Bacterial single-stranded DNA-binding protein poses a mixed chemical problem: its exposed strands set aromatic and aliphatic side chains among amides and charges, so a binder must cover greasy surface while satisfying the polar groups beside it.

Target sequence: MNVNKAIVMGNLTRDPETRTLPSGQTVTSFSLATNRFWTDKESGEKKKQAEYHNIIAWGRLGEISQQFLKKGSLVYVEGRLQTKNWQDPQGNKKTRTEIVTEMLQLGPRPGGTRMEQSEKEKPNEENPVSNEINVEEIPF

Starting minibinder, 67 residues: GEEYEYSTLEQQIRQMRRFIASLEALVRADDDGEDDDAYGLNRRNRVRIIRILRRVLEEYEREEAEQ

The predicted pose of the binder on its target:
Amino acid sequence: MNVNKAIVMGNLTRDPETRTLPSGQTVTSFSLATNRFWTDKESGEKKKQAEYHNIIAWGRLGEISQQFLKKGSLVYVEGRLQTKNWQDPQGNKKTRTEIVTEMLQLGPRPGGTRMEQSEKEKPNEENPVSNEINVEEIPF
Amino acid sequence: GEEYEYSTLEQQIRQMRRFIASLEALVRADDDGEDDDAYGLNRRNRVRIIRILRRVLEEYEREEAEQ
């Protein structure tokens, strides 16, 4: 049995970026910041550490991200970890770990909660084939 | 854009409470006997997410109380 699941909730560090590929598929990327708080047991000092997560969203999830998220937006993301490895033209090894979104939940909007994912499609005909893309290199 | 780096524990607790409340409202609005099909997972997912976030909120509140 194998499990690959990542859960993060945080604020966008910049507006999302969306690209439309030659195939017509769209991909949206953004970065989330999460903060961890604790008290150092030895010194009694309050500590805070920020972590930054690269988020990728395909298809409808990408469209929702581009439409409703902006710098500072709070969002909950579940997805899978995907690590890319390549060499640049100078032979340097490059690595990037991303969270490929499988589900997201938007935060409350000012003035109410009227916005929502009101999508009512029959999912038994929609396979999750849009979670993968054959883009060799995305310079996000 | 540096707000996320300077968020206090108290601000994050408030944000999380508001986030949980918004999910609870959506669950209540969707609670009149509709089926829970796979693509409508948003109801089941929202309940699951509420449970996750409440546990994290308890940890944050415990940390705040030790101030």

Every structure and binding judgment here came from prediction rather than experiment. Each step modified the parent sequence, meaning the best design up to that point.

## Step 1: Two charged residues

Binder Glu5, hydrogen-bonded to target Lys48 and Tyr52, went to Asp, and Arg48, salt-bridged to target Glu78, went to Ala. The pair seemed to hurt predicted binding and was dropped. Neither replacement held a steady contact, the binder shifted, and its Tyr4 left target Thr13 and Tyr52. The lost contacts probably contributed, though neither substitution was tested alone.

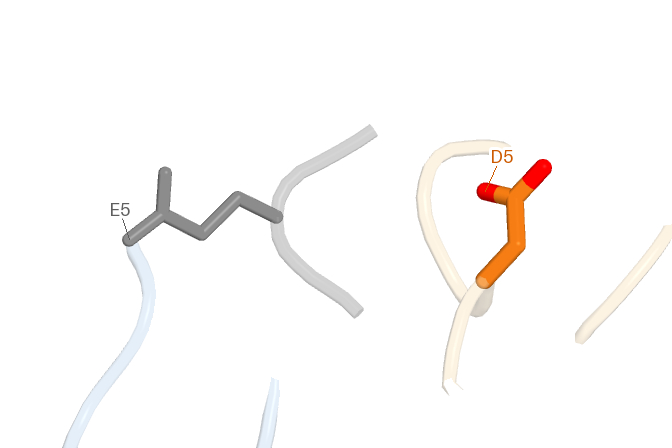
Glu5 to Asp, with the old binder overlaid on the new pose, the old side chain gray and the new orange; target residues, blue in other close-ups, are too distant to appear. The close-ups each come from a single predicted structure, whose polar contacts are dashed; the text follows the consensus of the predictions, so the two can differ.

## Step 2: Positions 2 and 12

Binder Glu2 had no stable partner, while Gln12, in the first helix, lay against target Asn35 and Phe37. Glu2 to Pro with Gln12 to Leu tended to improve modelled binding, and both were kept. Pro2 stayed free and Leu12 rested on Phe37, whose ring plausibly suited a nonpolar neighbor. In the shifted pose, binder Tyr4 gained target Asn11 and Lys71, and Glu5 formed a salt bridge to target Lys48, although Ser7 lost its backbone bond there.

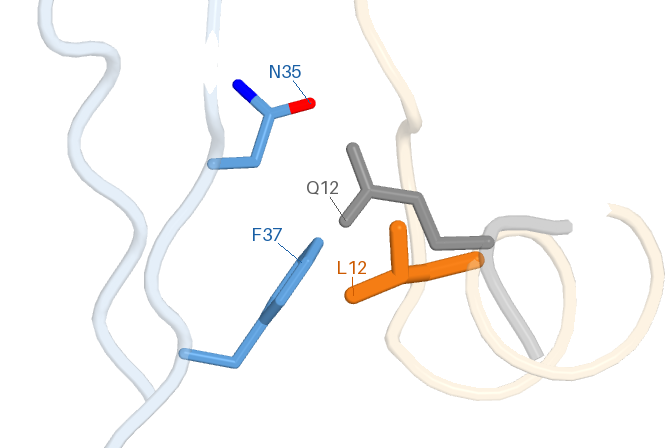
Gln12 to Leu, with target Asn35 and Phe37.

## Step 3: Positions 4 and 49

Tyr4 to Ile replaced a binder loop residue lying against target Asn11, Thr13, Ala33, Tyr52 and Lys71. Ile49 to Leu altered a second-helix contact with target Tyr76, Met103 and Gln105. Predicted binding was far worse than that of the parent sequence, which was retained. The variant could not be placed reliably, so blaming the loss of the broad tyrosine ring remained an inference.

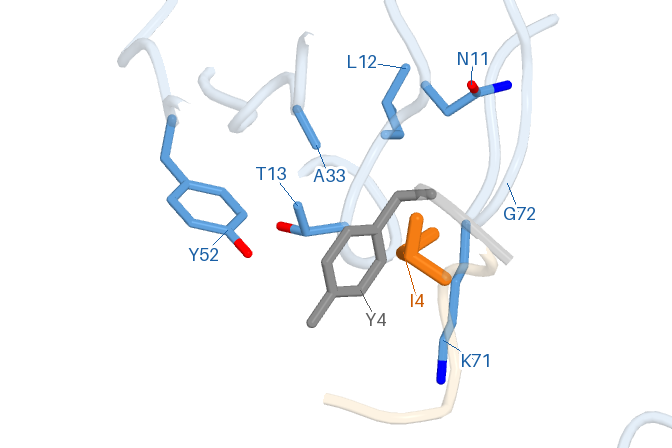
Tyr4 to Ile, among target residues including Asn11, Thr13, Ala33, Tyr52 and Lys71.

## Step 4: Along both helices

The binder took Ser22 to His, Asp30 to Val, Asn45 to Arg and Arg46 to Tyr. Ser22 had touched target Pro108, Arg46 had grazed Gln105, and the others had no lasting contacts. The computed effect was favorable, and all four were carried forward. With the binder repositioned, His22 covered target Gly107 and Pro108, Arg45 lay along Met103 and hydrogen-bonded to Gln105, and Tyr46 leaned on Gln105. Val30 remained unengaged. Broader coverage of this strand and loop probably helped, with no single substitution earning the credit.

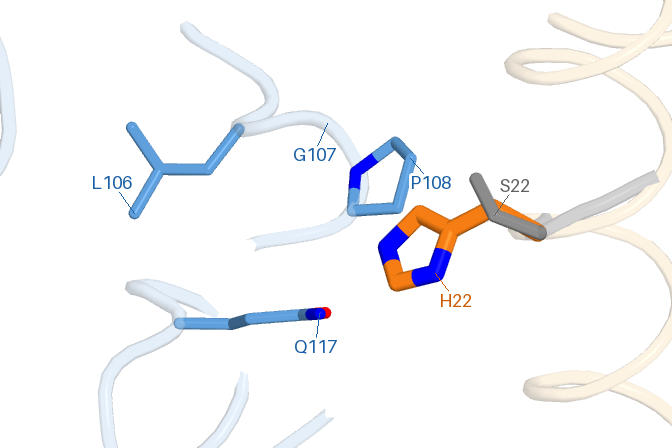
Ser22 to His near target Leu106, Gly107 and Pro108, with the old binder overlaid on the new pose.

## Step 5: First-helix hydrophobes

Binder Leu9, against target Phe37, went to Phe. Phe19, nestled among target Met9, Leu74, Tyr76, Gln105, Leu106 and Gly107, went to Val. This seemed to hurt predicted binding severely and was discarded. Phe9 still met Phe37, but Val19 reached only Met9, and binder Tyr4 lost much of its packing as the pose moved. Valine was probably too small for this largely hydrophobic patch.

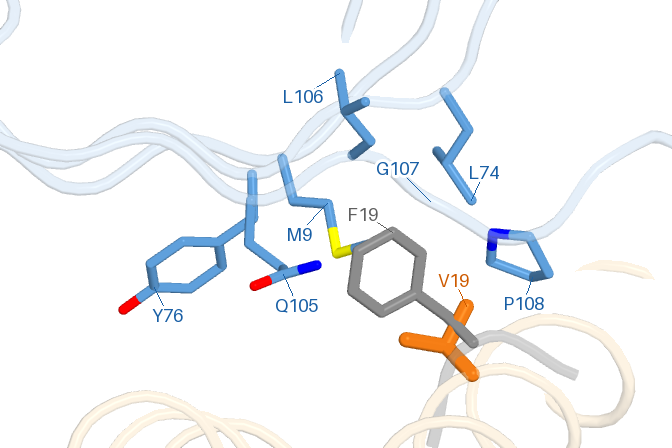
Phe19 to Val, with target Met9, Leu74, Tyr76 and Gln105 through Pro108.

## Step 6: Around target Gln105

Leu26 to Lys and Tyr46 to Arg changed binder residues that respectively brushed and rested on target Gln105. They tended to leave modelled binding alone and were not adopted. Lys26 found no steady partner, while Arg46 hydrogen-bonded to the backbone of target Phe140. Binder Arg45 gained target Pro139 and Tyr4 lost Tyr52, so gains and losses may have cancelled.

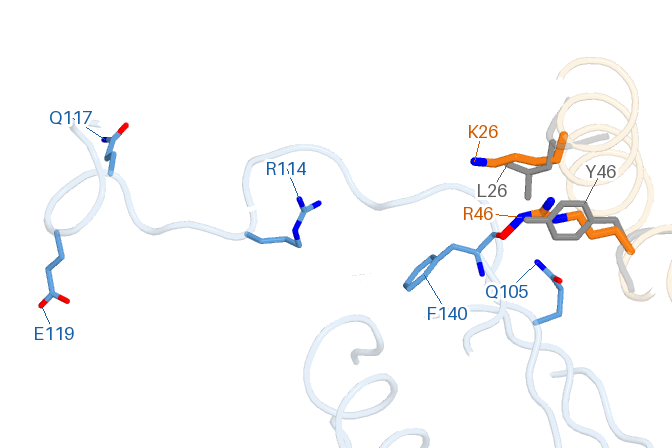
Tyr46 to Arg and Leu26 to Lys, with target residues including Gln105 and Phe140.

## Step 7: Positions 34 and 49

Binder Glu34, a loop residue without steady contacts, went to Asn, and Ile49, against target Tyr76, Met103 and Gln105, went to Val. Expected binding was on par with that of the parent sequence, which stayed. Val49 gave up only Met103, while binder Ile52 reached target Tyr76 and Leu26 reached Phe140, perhaps compensating for the shorter side chain.

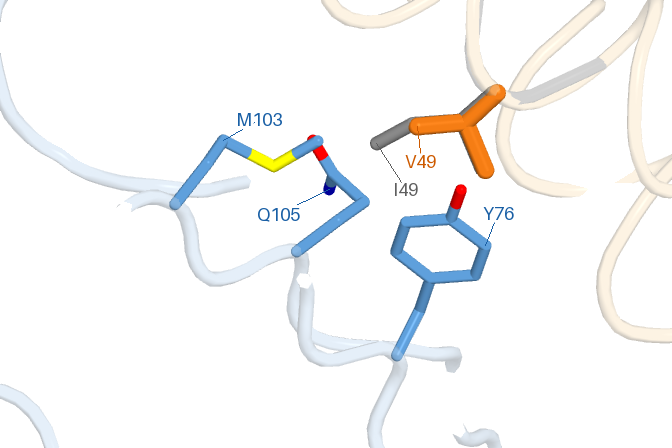
Ile49 to Val beside target Tyr76, Met103 and Gln105, with the old binder overlaid on the new pose.

## Step 8: Positions 23 and 63

Binder Leu23, touching target Gln105, went to Phe, and Glu63, hydrogen-bonded to the backbone of target Thr39, went to Ala. The predicted effect was strongly unfavorable, and neither was kept. Phe23 still met Gln105, Ala63 lost its hold, and the shifted binder drew Tyr4 off target Thr13, Ala33 and Tyr52. The added bulk, the missing bond or both could have been responsible.

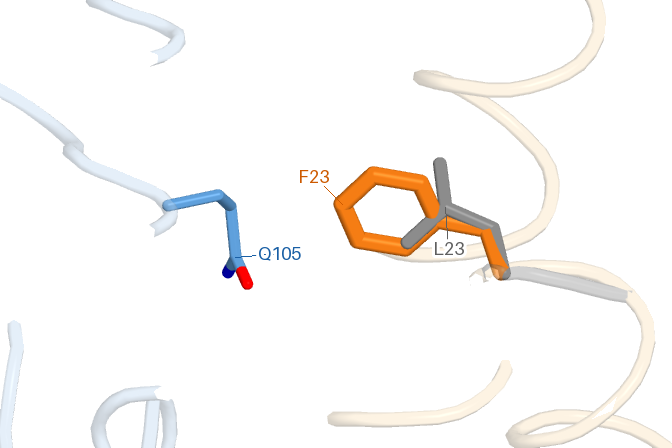
Leu23 to Phe beside target Gln105, with the old binder overlaid on the new pose.

## Step 9: Positions 7 and 29

Binder Ser7, just brushing target Phe37, went to Gln, and the unengaged Ala29 went to Glu. These seemed not to matter for predicted binding and were left behind. Gln7 hydrogen-bonded to target Asn35 and, through its backbone, Lys48, while Glu29 stayed free. The pose shifted, moving binder Tyr4 from target Tyr52 and Lys71 toward Asn35 and Gly72 and breaking the Glu5 salt bridge, apparently an even trade.

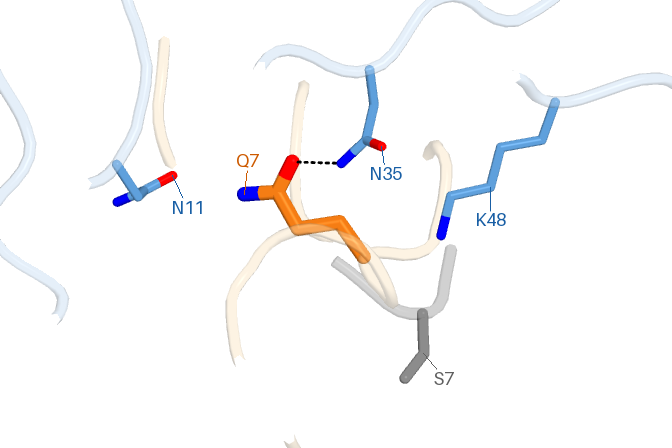
Ser7 to Gln near target Asn11, Asn35 and Lys48, with the old binder overlaid on the new pose.

## Step 10: Loop neighbors

Binder Glu5 bonded to target Lys48 and Tyr52, while Tyr6 engaged Asn11 and Phe37 and made backbone hydrogen bonds to Asn35 and Lys48. Glu5 to Asp with Tyr6 to Pro tended to leave computed binding unchanged, so the parent sequence stood. Asp5 bonded to Asn35 and Pro6 kept the Lys48 backbone link. Binder Tyr4 exchanged target Asn11, Thr13 and Ala33 for Gly72, suggesting that the loop had a comparable alternative arrangement.

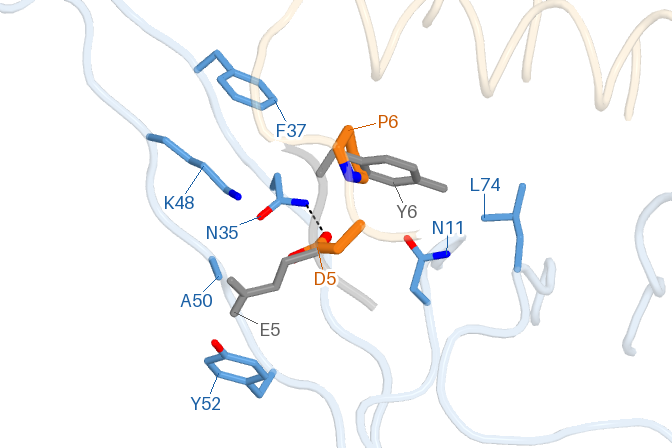
Tyr6 to Pro and Glu5 to Asp, with target residues including Asn11, Asn35, Phe37, Lys48 and Tyr52.

## Step 11: Positions 4 and 26

Binder Tyr4, seated against target Asn11, Thr13, Ala33, Tyr52 and Lys71, went to Gln, and Leu26, skimming Gln105, went to Val. Predicted binding fell far below that of the parent sequence, and the pair was rejected. Val26 touched target Glu132, but Gln4 held nothing steadily. The displaced binder also lost the Glu5 bonds and the Tyr6 link to target Asn35. Together with step 3, this suggested that the tyrosine ring helped seat the whole loop.

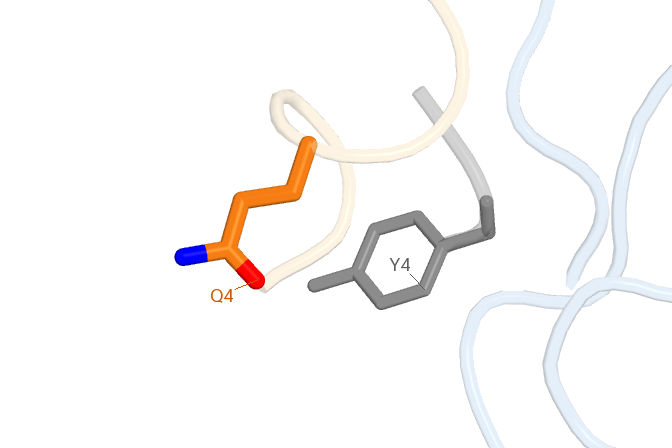
Tyr4 to Gln, with the old binder overlaid on the new pose and no target residue near enough to draw.

## Step 12: Positions 7 and 42

Binder Ser7, grazing target Phe37, went to Asp, and Asn42, without a stable partner, went to Leu. The modelled effect was favorable, and both entered the parent sequence. Asp7 only brushed Phe37 and Lys48, whereas Leu42 settled against Val135 and Ile138 in the target's tail. Binder Leu41 also reached Val135, and Arg45 bonded to the backbone of both tail residues. Giving the tail a nonpolar resting place was the likelier explanation, though Leu42 was not tested separately.

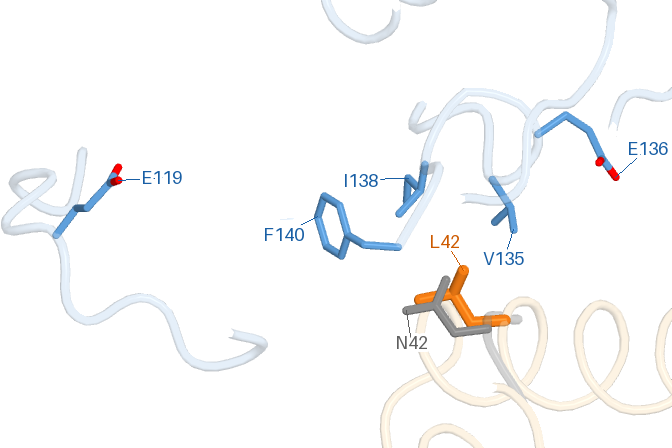
Asn42 to Leu, with target residues including Val135, Ile138 and Phe140.

## Step 13: Loop and helices

The binder took Tyr6 to Leu, Leu9 to Ile, Arg18 to Lys and Leu53 to Tyr. On the target, Tyr6 had engaged Asn11, Asn35, Phe37 and Lys48; Leu9, Phe37; Arg18, Pro108; and Leu53, Met9 and Tyr76. The set seemed to hurt predicted binding greatly and was dropped. Leu6 preserved the backbone bonds but lost Asn11 and Phe37, Ile9 kept Phe37, Lys18 scarcely reached Pro108, and Tyr53 lost Tyr76. Several small packing losses may have added up, but the contacts did not clearly explain so large a decline.

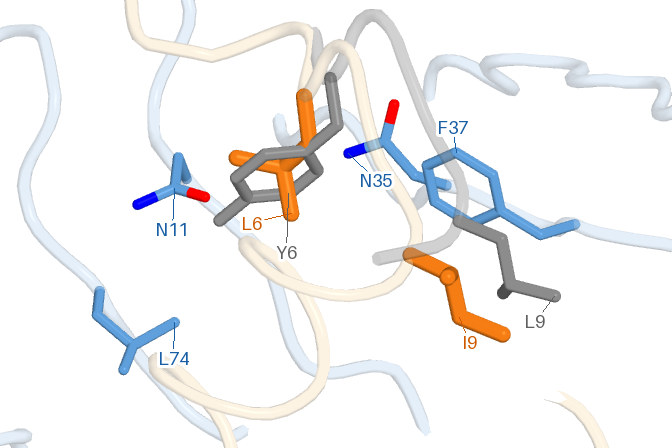
Tyr6 to Leu and Leu9 to Ile, with target Asn11, Asn35, Phe37 and Leu74.

## Step 14: A glutamate and three leucines

The binder took Glu5 to Gln, Leu12 to Ile, Leu41 to Val and Leu53 to Lys. Glu5 had bonded to target Lys48 and Tyr52, Leu12 had covered Phe37, Leu41 had met Val135, and Leu53 had rested on Met9 and Tyr76. Together the substitutions tended to worsen computed binding sharply, and none was kept. No dependable pose emerged. Placing a lysine charge against a hydrophobic patch was one plausible cause.

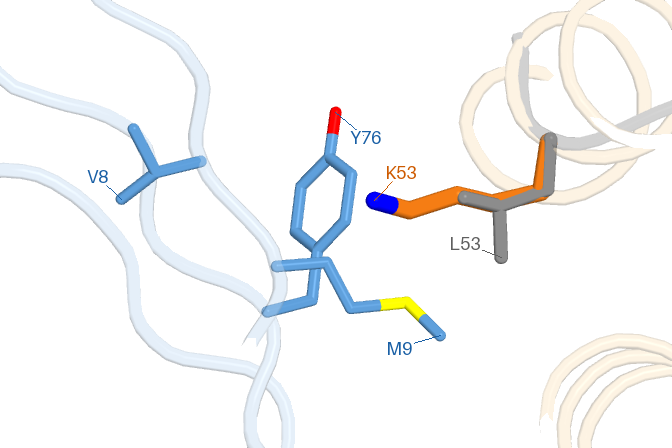
Leu53 to Lys near target Val8, Met9 and Tyr76, with the variant overlaid on the earlier pose.

## Step 15: Positions 3 and 6

Binder Glu3, against target Lys71 and Gly72, went to Tyr, and Tyr6, engaging Asn11, Asn35, Phe37 and Lys48, went to Pro. Predicted binding roughly matched that of the parent sequence, which was retained. Tyr3 made a backbone bond to target Asn11 and touched Leu74 and Pro108, while Pro6 kept Phe37 and Lys48. Binder Asp7 gained a salt bridge to Lys48. These gains perhaps offset the partial loss of Tyr4 packing.

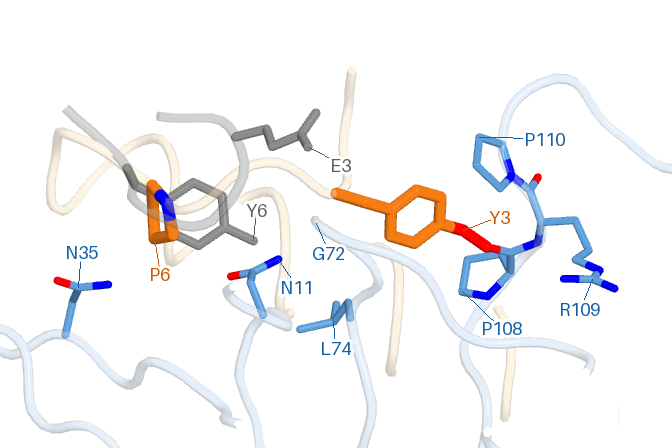
Tyr6 to Pro and Glu3 to Tyr, with target residues including Asn11, Asn35, Leu74 and Pro108.

## Step 16: Aromatics and leucines

The binder took Tyr6 to Asn, Phe19 to Leu, Leu23 to Val and Leu41 to Phe. Tyr6 had held target Asn11, Asn35, Phe37 and Lys48, Phe19 the patch around Met9, Leu74 and Tyr76, and the leucines Gln105 and Val135 respectively. The predicted effect was highly unfavorable, and the set was discarded. Without a trustworthy pose the cause stayed uncertain, although removing the Phe19 ring echoed step 5.

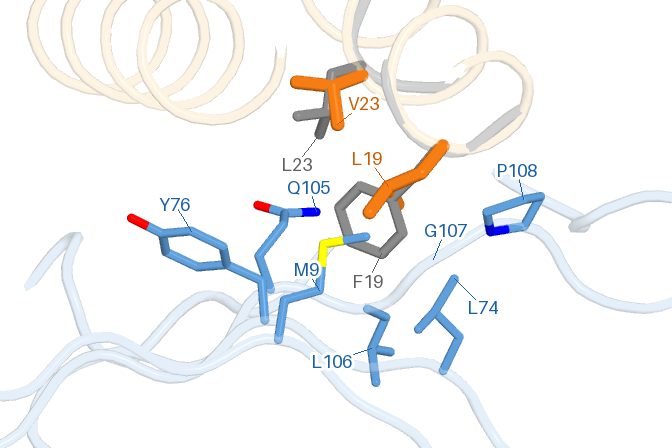
Phe19 to Leu and Leu23 to Val near target Met9, Leu74, Tyr76 and Gln105, with the variant overlaid on the earlier pose.

## What the target wants

The best design came from step 12 and was predicted to bind far better than the start, with a confidently modelled interface. It had acquired Pro2, Asp7, Leu12, His22, Val30, Leu42, Arg45 and Tyr46.

Final sequence: GPEYEYDTLEQLIRQMRRFIAHLEALVRAVDDGEDDDAYGLLRRRYVRIIRILRRVLEEYEREEAEQ

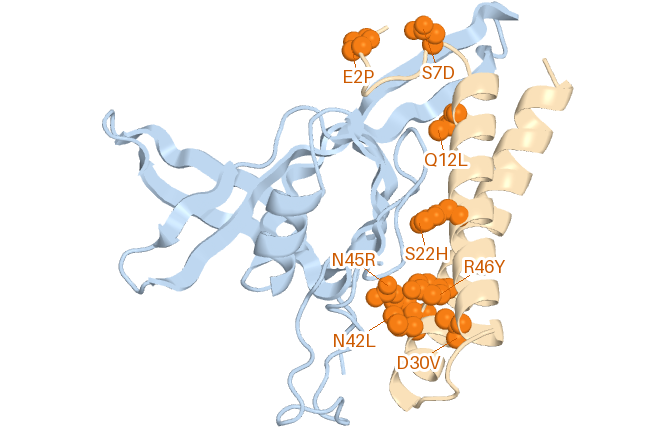
The final complex, with the target pale blue, the binder pale orange and side chains that differ from the start as orange spheres.

The predictions favored aromatic anchors on the binder: Tyr4 against target Thr13, Ala33 and Tyr52, and Phe19 over Met9, Leu74 and Tyr76. Around them, they favored leucines at binder positions 9 and 12 for target Phe37, at 53 for Met9 and Tyr76, and at 41 and 42 for the tail. Binder His22 covered target Gly107 and Pro108, Arg45 linked Gln105 to the tail backbone, and Glu5 and Arg48 matched the charges of target Lys48 and of Glu78 and Glu136, respectively.

Pro6, Arg46 and Val49 appeared tolerable in the binder. The predictions disfavored combinations that removed the ring at 4 or 19, replaced Leu23 or Leu53, or stripped the charge from 48. Because substitutions always came in groups, each preference remained an inference.